# Designing a minibinder for an actinomycete UBP-type domain

How can a small protein grip a surface that mixes oily side chains with charged and polar ones? This site on a UBP-type domain-containing protein from Actinomycetes, formed largely by loops, sets tryptophans and other nonpolar groups among carboxylates, arginines and hydroxyls. Covering nonpolar surface is generally favorable, but a polar group stripped of water needs a new partner.

The target sequence is: MSECVHVAELPRPEPDPLSETCRECAADGTHPVQLRLCLACGHVGCCDSSVGRHATGHFRSTGHAVMRSFERGESWRWCFADGSIV

The starting binder, 91 residues long, is: ESLLERYIDEFLSSGRQFLTLRVRVGGIIWSLDLFNINNQKYVKLIVQDPEGRARIYRFDIDRPEDREVLEEVARFFEEHGEDLEPYFTPP

The predicted pose of the binder on its target:
């Protein structure tokens, strides 16, 4: 299986998270359900079960296609552009 | 067999990586997130109140006591749930 091109371009090591939680949720007065970490820049956004859907919004506004779960005990990565686990 | 049972059985027998089953019970949103990733099968139950705050519980599909809890949750969804919605991408 070939490596996703968006994964190949990610920084190594993984960026430090820019915040402990979703700052857009704090600004909007909403609650994140689960957190996602952008592997291109360290943005922490809320998942699609959350009212804000800020991780998807971050992909749409920046083109940063790869995120991972930022929940304890999870390490799966998702490519928004390919629509797949990477 | 119920629609809910069909979704769960298909997931357990397939190579799907994600299934979320979401129902509403009064003002509470309940989600059962099933994962099949890196040779692990696990489940999260997410209970989201009307203010949007969530509680998350994790279960291992291979543990018998956890299977019993998941079966009770499935019956609860069938008996009380409204607006059942399946999702096949990560939540």
């Amino acid at each position: 299986m070939s490596e996703c091109v968006h994964v190949a371009e990610l920084p190594r090591p993984e960026p430090d998270p820019l915040s402990e939680t979703c700052r857009e949720c704090a600004a909007d007065g909403t609650h994140p359900v689960q957190l996602r970490l952008c592997l291109a820049c360290g943005h922490v956004g809320c998942c699609d079960s959350s009212v804000g859907r800020h991780a998807t919004g971050h992909f749409r506004s920046t083109g940063h296609a790869v995120m991972r779960s930022f929940e304890r005990g999870e390490s799966w990565r998702w490519c928004f552009a390919d629509g797949s686990i990477v | 067999e119920s629609l809910l049972e069909r979704y769960i059985d298909e997931f357990l027998s397939s190579g799907r990586q994600f299934l979320t089953l979401r129902v509403r019970v009064g003002g509470i949103i309940w989600s059962l997130d099933l994962f099949n990733i890196n040779n692990q099968k696990y489940v999260k139950l997410i209970v989201q109140d009307p203010e949007g705050r969530a509680r998350i519980y994790r279960f291992d599909i291979d543990r018998p006591e956890d299977r019993e809890v998941l079966e009770e949750v499935a019956r609860f969804f069938e008996e009380h749930g409204e607006d059942l919605e399946p999702y096949f991408t990560p939540p």

All structures and binding effects here are model predictions, and experiments might show otherwise. Every mutation is in the binder, and each mutant is compared with its parent, the best design up to that point.

## 1. P91R

What does P91R do at the binder's last residue?

It is predicted to boost binding, and the mutant becomes the parent. Pro91 only grazes the target. Arg91 forms a salt bridge and a backbone-to-backbone hydrogen bond with target Asp48, and lies against target Trp78 and Phe80. The gain probably comes from anchoring a loosely held tail.

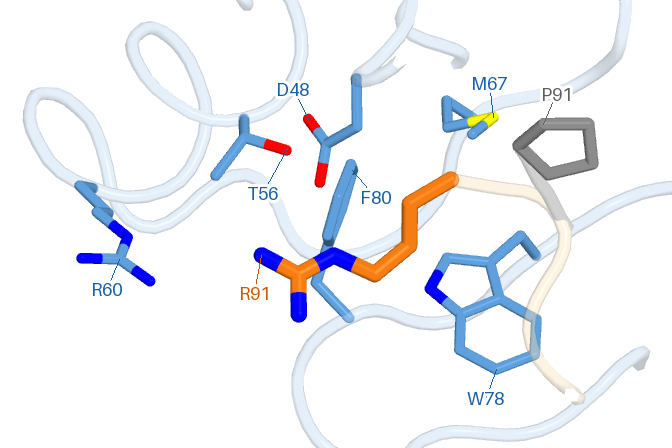
P91R near target Asp48, Trp78 and Phe80, with the old binder laid onto the new pose, the old side chain gray, the new one orange and target residues blue. Each close-up shows one of several predicted models, with close polar atoms joined by dashes; the text counts only contacts that most of the models share.

## 2. Q17L+P90G+R91V

How does Q17L+P90G+R91V fare?

The modelled interaction gets much weaker. Leu17 still touches target Ile85, but Gly90 gives up proline's packing against target Trp76 and Trp78. Val91 finds nonpolar contacts while losing the salt bridge to target Asp48. A floppier tail may be responsible, though no mutation is isolated.

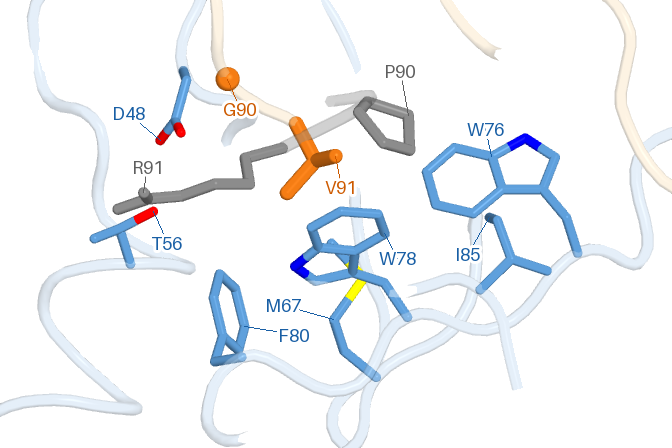
R91V and P90G beside target Asp48, Met67, Trp76, Trp78 and Phe80.

## 3. I46S+R53E+R58Q+R91Q

What follows from I46S+R53E+R58Q+R91Q?

This mutant is predicted to bind far more weakly. Gln91 keeps arginine's backbone bond and packing, but not its salt bridge to target Asp48. The other three positions show little change in contacts, while binder Gln48 loses its hydrogen bond to target Ser49. Removing three arginines may suit the site's acidic groups poorly.

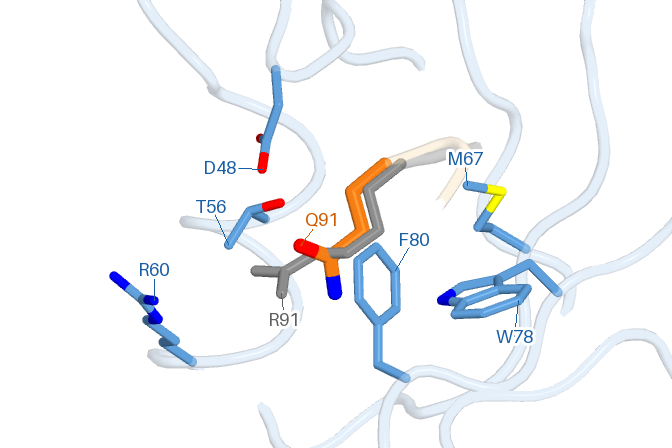
R91Q with target Asp48, Trp78 and Phe80.

## 4. P90N

What is the effect of P90N alone?

It is predicted to be deleterious. Asn90 in the binder's tail hydrogen-bonds to target Arg36, as proline's backbone does, but no longer covers target Trp76 and Trp78. In this parent, the amide seems to offer nothing in return for the lost nonpolar contact.

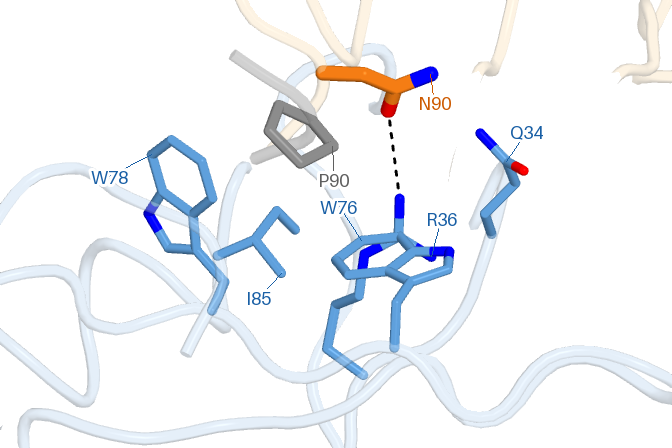
P90N near target Arg36, Trp76 and Trp78.

## 5. F35H+I46L+R53E+P90A

How does F35H+I46L+R53E+P90A compare with the parent?

It is expected to be a much weaker binder. On the binder's second strand, Phe35 rests against target Trp76, which the more polar histidine hardly reaches. Leu46 gains packing with target Val33 and Gln34, but binder Ile56 loses the latter. Glu53 and Ala90 retain their predecessors' packing. Uncovering the tryptophan is one plausible cause.

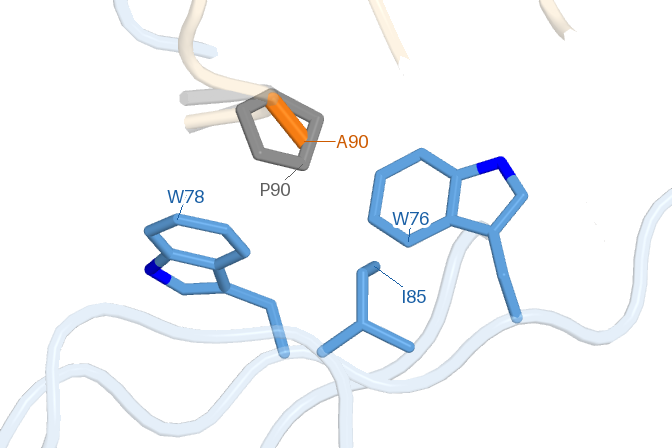
P90A beside target Trp76, Trp78 and Ile85.

## 6. F35W

What happens with the single mutation F35W?

It is predicted to diminish binding sharply. Trp35 still meets target Trp76 and now also presses on target Glu74, while binder Tyr42 loses both its hydrogen bond and its packing with that glutamate. The indole is probably too bulky here and disturbs its neighbors.

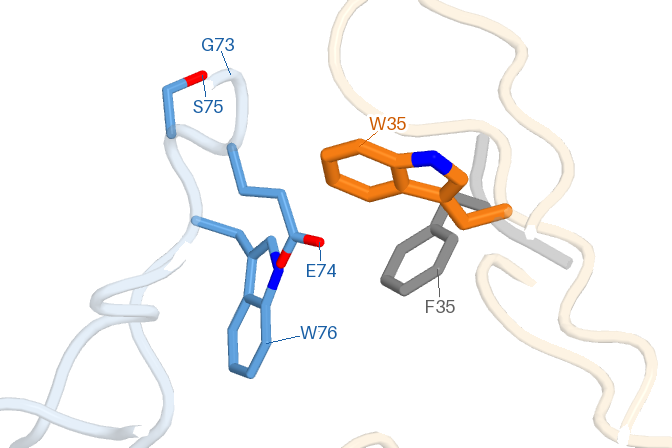
F35W next to target Glu74 and Trp76.

## 7. D33E+I46V+E51K+P90E

Where does D33E+I46V+E51K+P90E lead?

The modelled interaction becomes far weaker. Glu33 gains a hydrogen bond to target Gln34, and positions 46 and 51 have little contact to lose. Glu90 leaves the target's two tryptophans for a salt bridge with target Arg53, close to the negative charge of target Asp48. Lost packing and repulsion may outweigh the new bonds.

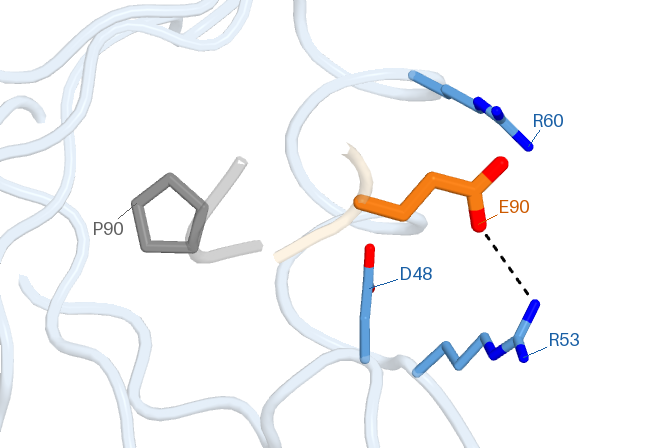
P90E near target Asp48, Arg53 and Arg60, with the old binder laid onto the new pose.

## 8. K44P+Q48A+E51H+P90R

What comes of K44P+Q48A+E51H+P90R?

The set is predicted to be strongly deleterious, and no reliable bound arrangement emerges. In the parent, Lys44 on the third strand bonds to target Gln34 and Glu74, Gln48 contacts target Val33 and Ser49, and Pro90 covers the tryptophans. Losing these side chains could matter, as could proline's tendency to disrupt strands.

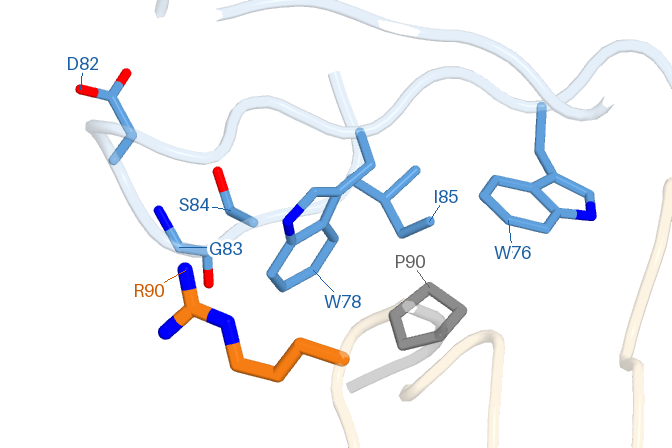
P90R near target Trp76, Trp78 and Ile85, with the mutant laid onto the parent's pose.

## 9. Q17D+S31E+P86I

How does the binder respond to Q17D+S31E+P86I?

It is predicted to bind more tightly, and all three mutations pass into the new parent. On the second strand, Glu31 reaches target Ser49 with a hydrogen bond that the shorter serine lacks. Asp17 stays against target Ile85, Ile86 makes no lasting contact, and binder Ile46 settles onto target Val33. The added contacts plausibly help, but credit cannot be divided.

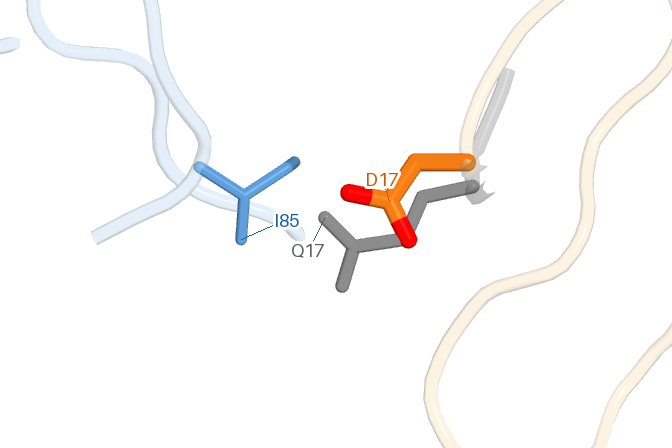
Q17D beside target Ile85.

## 10. E31G+I37F+Y42K+K44I

What does E31G+I37F+Y42K+K44I do to the binder's sheet?

A much weaker binder is expected, and its placement is too uncertain to read contacts from. The mutations remove Glu31, which bonds to target Ser49, along with Tyr42 and Lys44, both partners of target Glu74. They also enlarge residue 37 beside target Trp76. Dismantling the polar network is a likely cause.

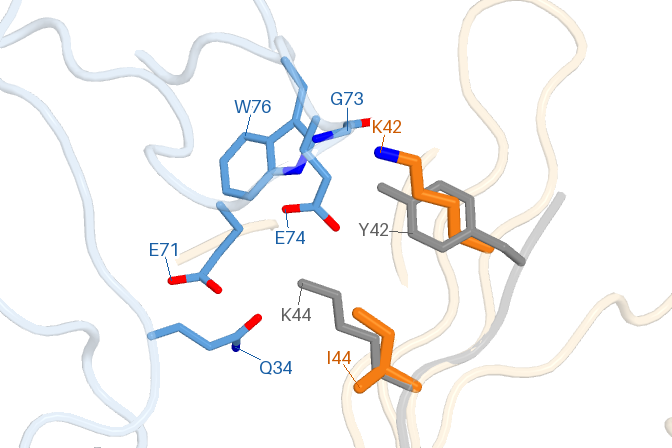
K44I and Y42K near target Gln34 and Glu74, with the mutant laid onto the parent's pose.

## 11. K44L+R53G+R91Q

What is the result of K44L+R53G+R91Q?

The combination is predicted to diminish binding greatly, leaving no trustworthy pose. In the parent, Lys44 pairs with target Glu74, binder Arg53 leans on target His31, and Arg91 bonds to target Asp48. Losing three positive side chains may be costly, although their separate effects are unknown.

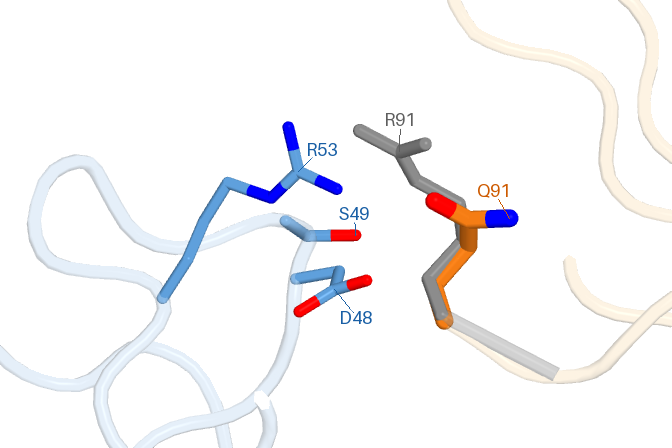
R91Q with target Asp48, Ser49 and Arg53.

## 12. D17G+K44Y+E51R+P90D

How does D17G+K44Y+E51R+P90D turn out?

The modelled interaction weakens greatly. Tyr44 hydrogen-bonds to target Glu74 but supplies neither lysine's salt bridge nor its bond to target Gln34. Gly17 lets go of target Ile85, Asp90 loses target Trp78, and binder Gln48 and Ala54 come away from target Val33. The damage appears spread across the interface.

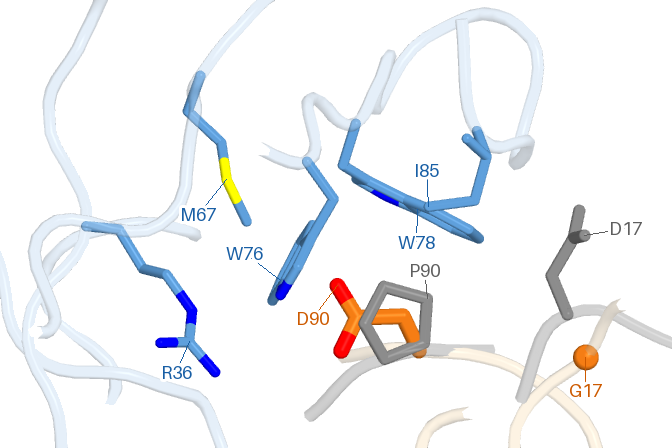
P90D and D17G near target Trp76, Trp78 and Ile85.

## 13. F35I+Y42L+P90N+R91P

What should be expected of F35I+Y42L+P90N+R91P?

It is predicted to be roughly neutral, so the parent stays. The pose shifts and the tail residues trade roles: Pro91 covers target Trp76 and Trp78, while Asn90 hydrogen-bonds to target Asp48, Thr56 and Trp78. Ile35 touches target Trp76 and Ile85, but Leu42 lacks tyrosine's contacts with target Glu74. Gains and losses seem to cancel.

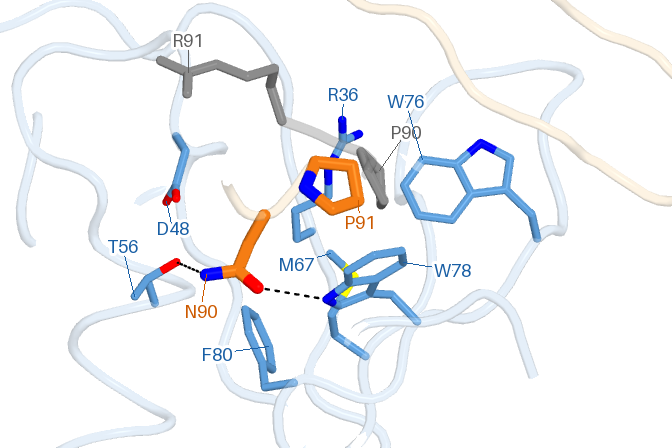
R91P and P90N among target Asp48, Thr56, Trp76, Trp78 and Phe80.

## 14. Y42K+E51H+P90A+R91V

What effect does Y42K+E51H+P90A+R91V have?

The mutant is predicted to bind much more weakly. Lys42 fails to engage target Glu74 despite its opposite charge, and His51 remains peripheral. Ala90 leaves the tryptophans, while Val91 meets target Met67 and Trp78 but drops arginine's bonds to target Asp48. A tail that neither holds that aspartate nor covers target Trp76 may explain part of the loss.

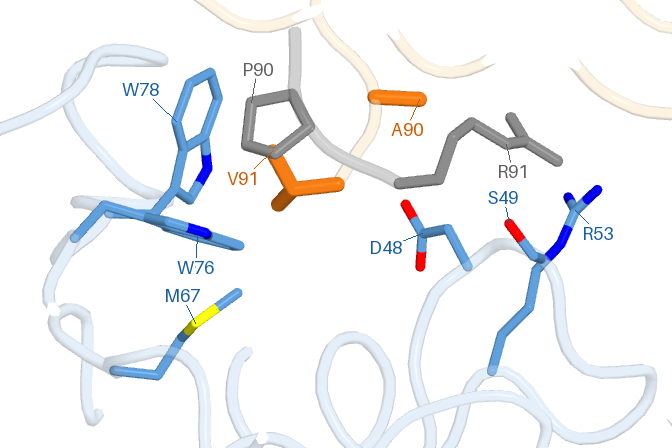
R91V and P90A near target Asp48, Met67, Trp76 and Trp78.

## 15. T20A+F35I+P90N+R91P

How does T20A+F35I+P90N+R91P perform?

The modelled interaction gets stronger, and this mutant becomes the parent. Ile35, Asn90 and Pro91 make the same contacts as in mutant 13, and binder Asp17 and Asp33 again gain hydrogen bonds to target Ile85 and Ser49, respectively. Unlike in mutant 4, asparagine has a neighboring proline to cover the tryptophans, which may explain why it now fits.

This mutant differs from mutant 13 only in having Ala20 and keeping Tyr42. Ala20 has no steady contact with the target, and Tyr42 loses its hold on target Glu74, so the contacts do not explain the difference.

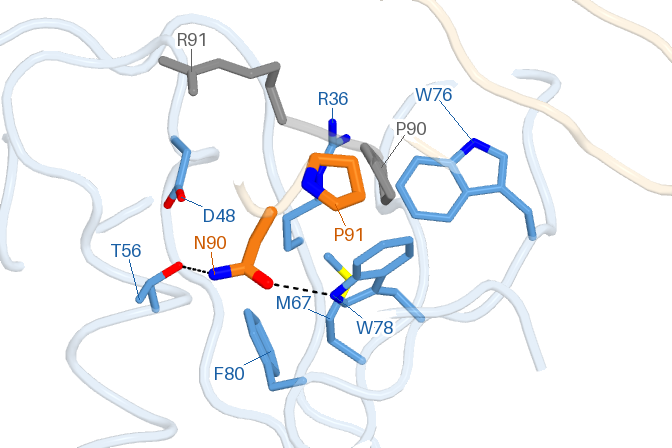
R91P and P90N with target Asp48, Thr56, Trp76, Trp78 and Phe80.

## 16. D17L+I37S+P91W

What does D17L+I37S+P91W bring about?

It is predicted to be highly deleterious. Trp91 lies against target Cys47, Asp48 and Ser49 instead of the tryptophans, and binder Thr89 and Asn90 lose their bonds to that aspartate. Leu17 nearly detaches from target Ile85, though Ser37 still touches target Trp76. The large indole may pull the tail out of position, compounding the loss at 17.

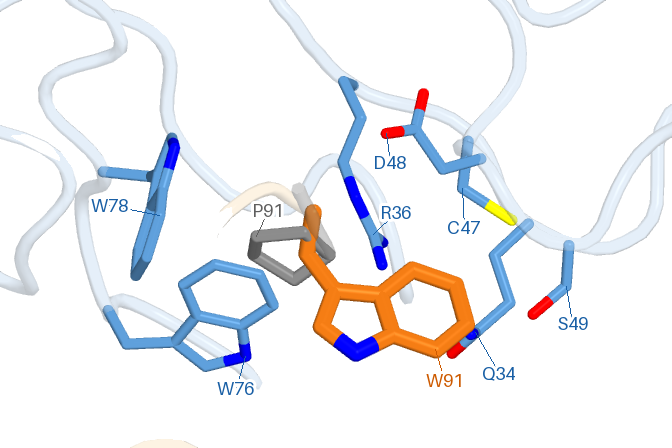
P91W near target Cys47, Asp48, Ser49, Trp76 and Trp78.

## 17. D33E+I35L+R58K+P91I

How does D33E+I35L+R58K+P91I affect binding?

The mutant is expected to be a weaker binder. Glu33 adds a bond to target Gln34, and Lys58 preserves a salt bridge with target Glu74, but Leu35 loses target Ile85. Ile91 covers both tryptophans and bonds through its backbone to target Asp48, while binder Thr89 and Asn90 lose their bonds there. Side-chain shape seems to matter even when the chemistry is similar.

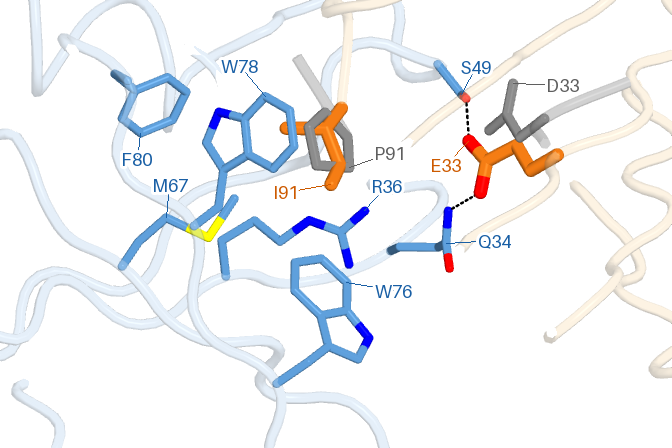
P91I and D33E with target Gln34, Ser49, Trp76 and Trp78.

## 18. Y7A+G26D+T89R+N90S

What happens with Y7A+G26D+T89R+N90S?

These mutations are predicted to diminish binding. Arg89 loses threonine's hydrogen bond to target Asp48 and brings positive charge near target Arg53. Ser90 keeps most of asparagine's contacts but misses target Thr56. Either change could contribute, and positions 7 and 26, which lack steady target contacts, might act through the fold.

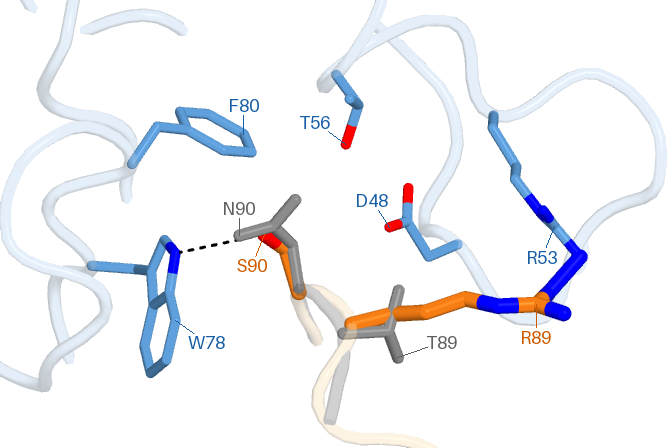
N90S and T89R near target Asp48, Arg53, Thr56 and Trp78.

## What this target wants from a binder

The best design is mutant 15, which is predicted to bind far more tightly than the start. It carries Q17D+T20A+S31E+F35I+P86I+P90N, with position 91 back at its original proline.

Its sequence is: ESLLERYIDEFLSSGRDFLALRVRVGGIIWELDLININNQKYVKLIVQDPEGRARIYRFDIDRPEDREVLEEVARFFEEHGEDLEIYFTNP

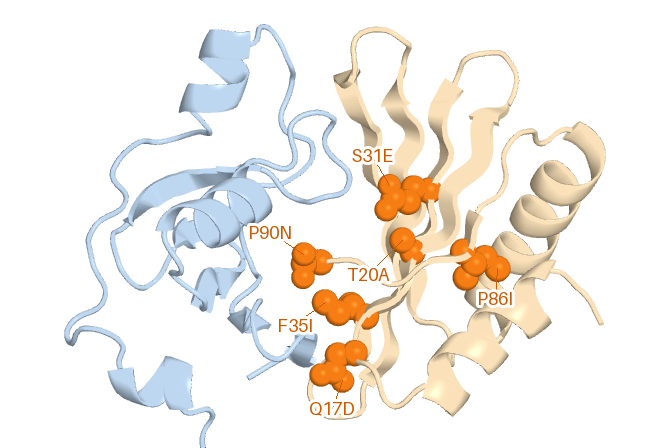
The whole final complex, with the target pale blue, the binder pale orange and side chains that differ from the start as orange spheres.

The predictions favor moderately sized nonpolar side chains over target Trp76, Trp78 and Ile85, supplied by binder Phe18, Ile35, Ile37 and Pro91. In the tail, they favor a proline on the tryptophans beside a residue that bonds to target Asp48. Pro90 with Arg91 provides this, as does Asn90 with Pro91, where the asparagine also reaches target Thr56 and binder Thr89 adds a bond to the aspartate.

Around that patch, the favored design matches polar groups. Binder Lys44 and Arg58 offer positive charge to target Glu74, while binder Arg22, Glu31, Asp33 and Gln48 hydrogen-bond to target Ser49. Binder Asp17 holds the backbone of target Ile85, and the nonpolar binder residues Ile46, Ala54 and Ile56 cover target Val33 and Gln34.

Single mutations argue against tryptophan at 35 and against removing the tail's proline without other cover for the tryptophans. With less certainty, because the mutations come in groups, the predictions also disfavor replacing Lys44 or placing histidine at 35, glycine or an acid at 90, tryptophan at 91, or arginine at 89.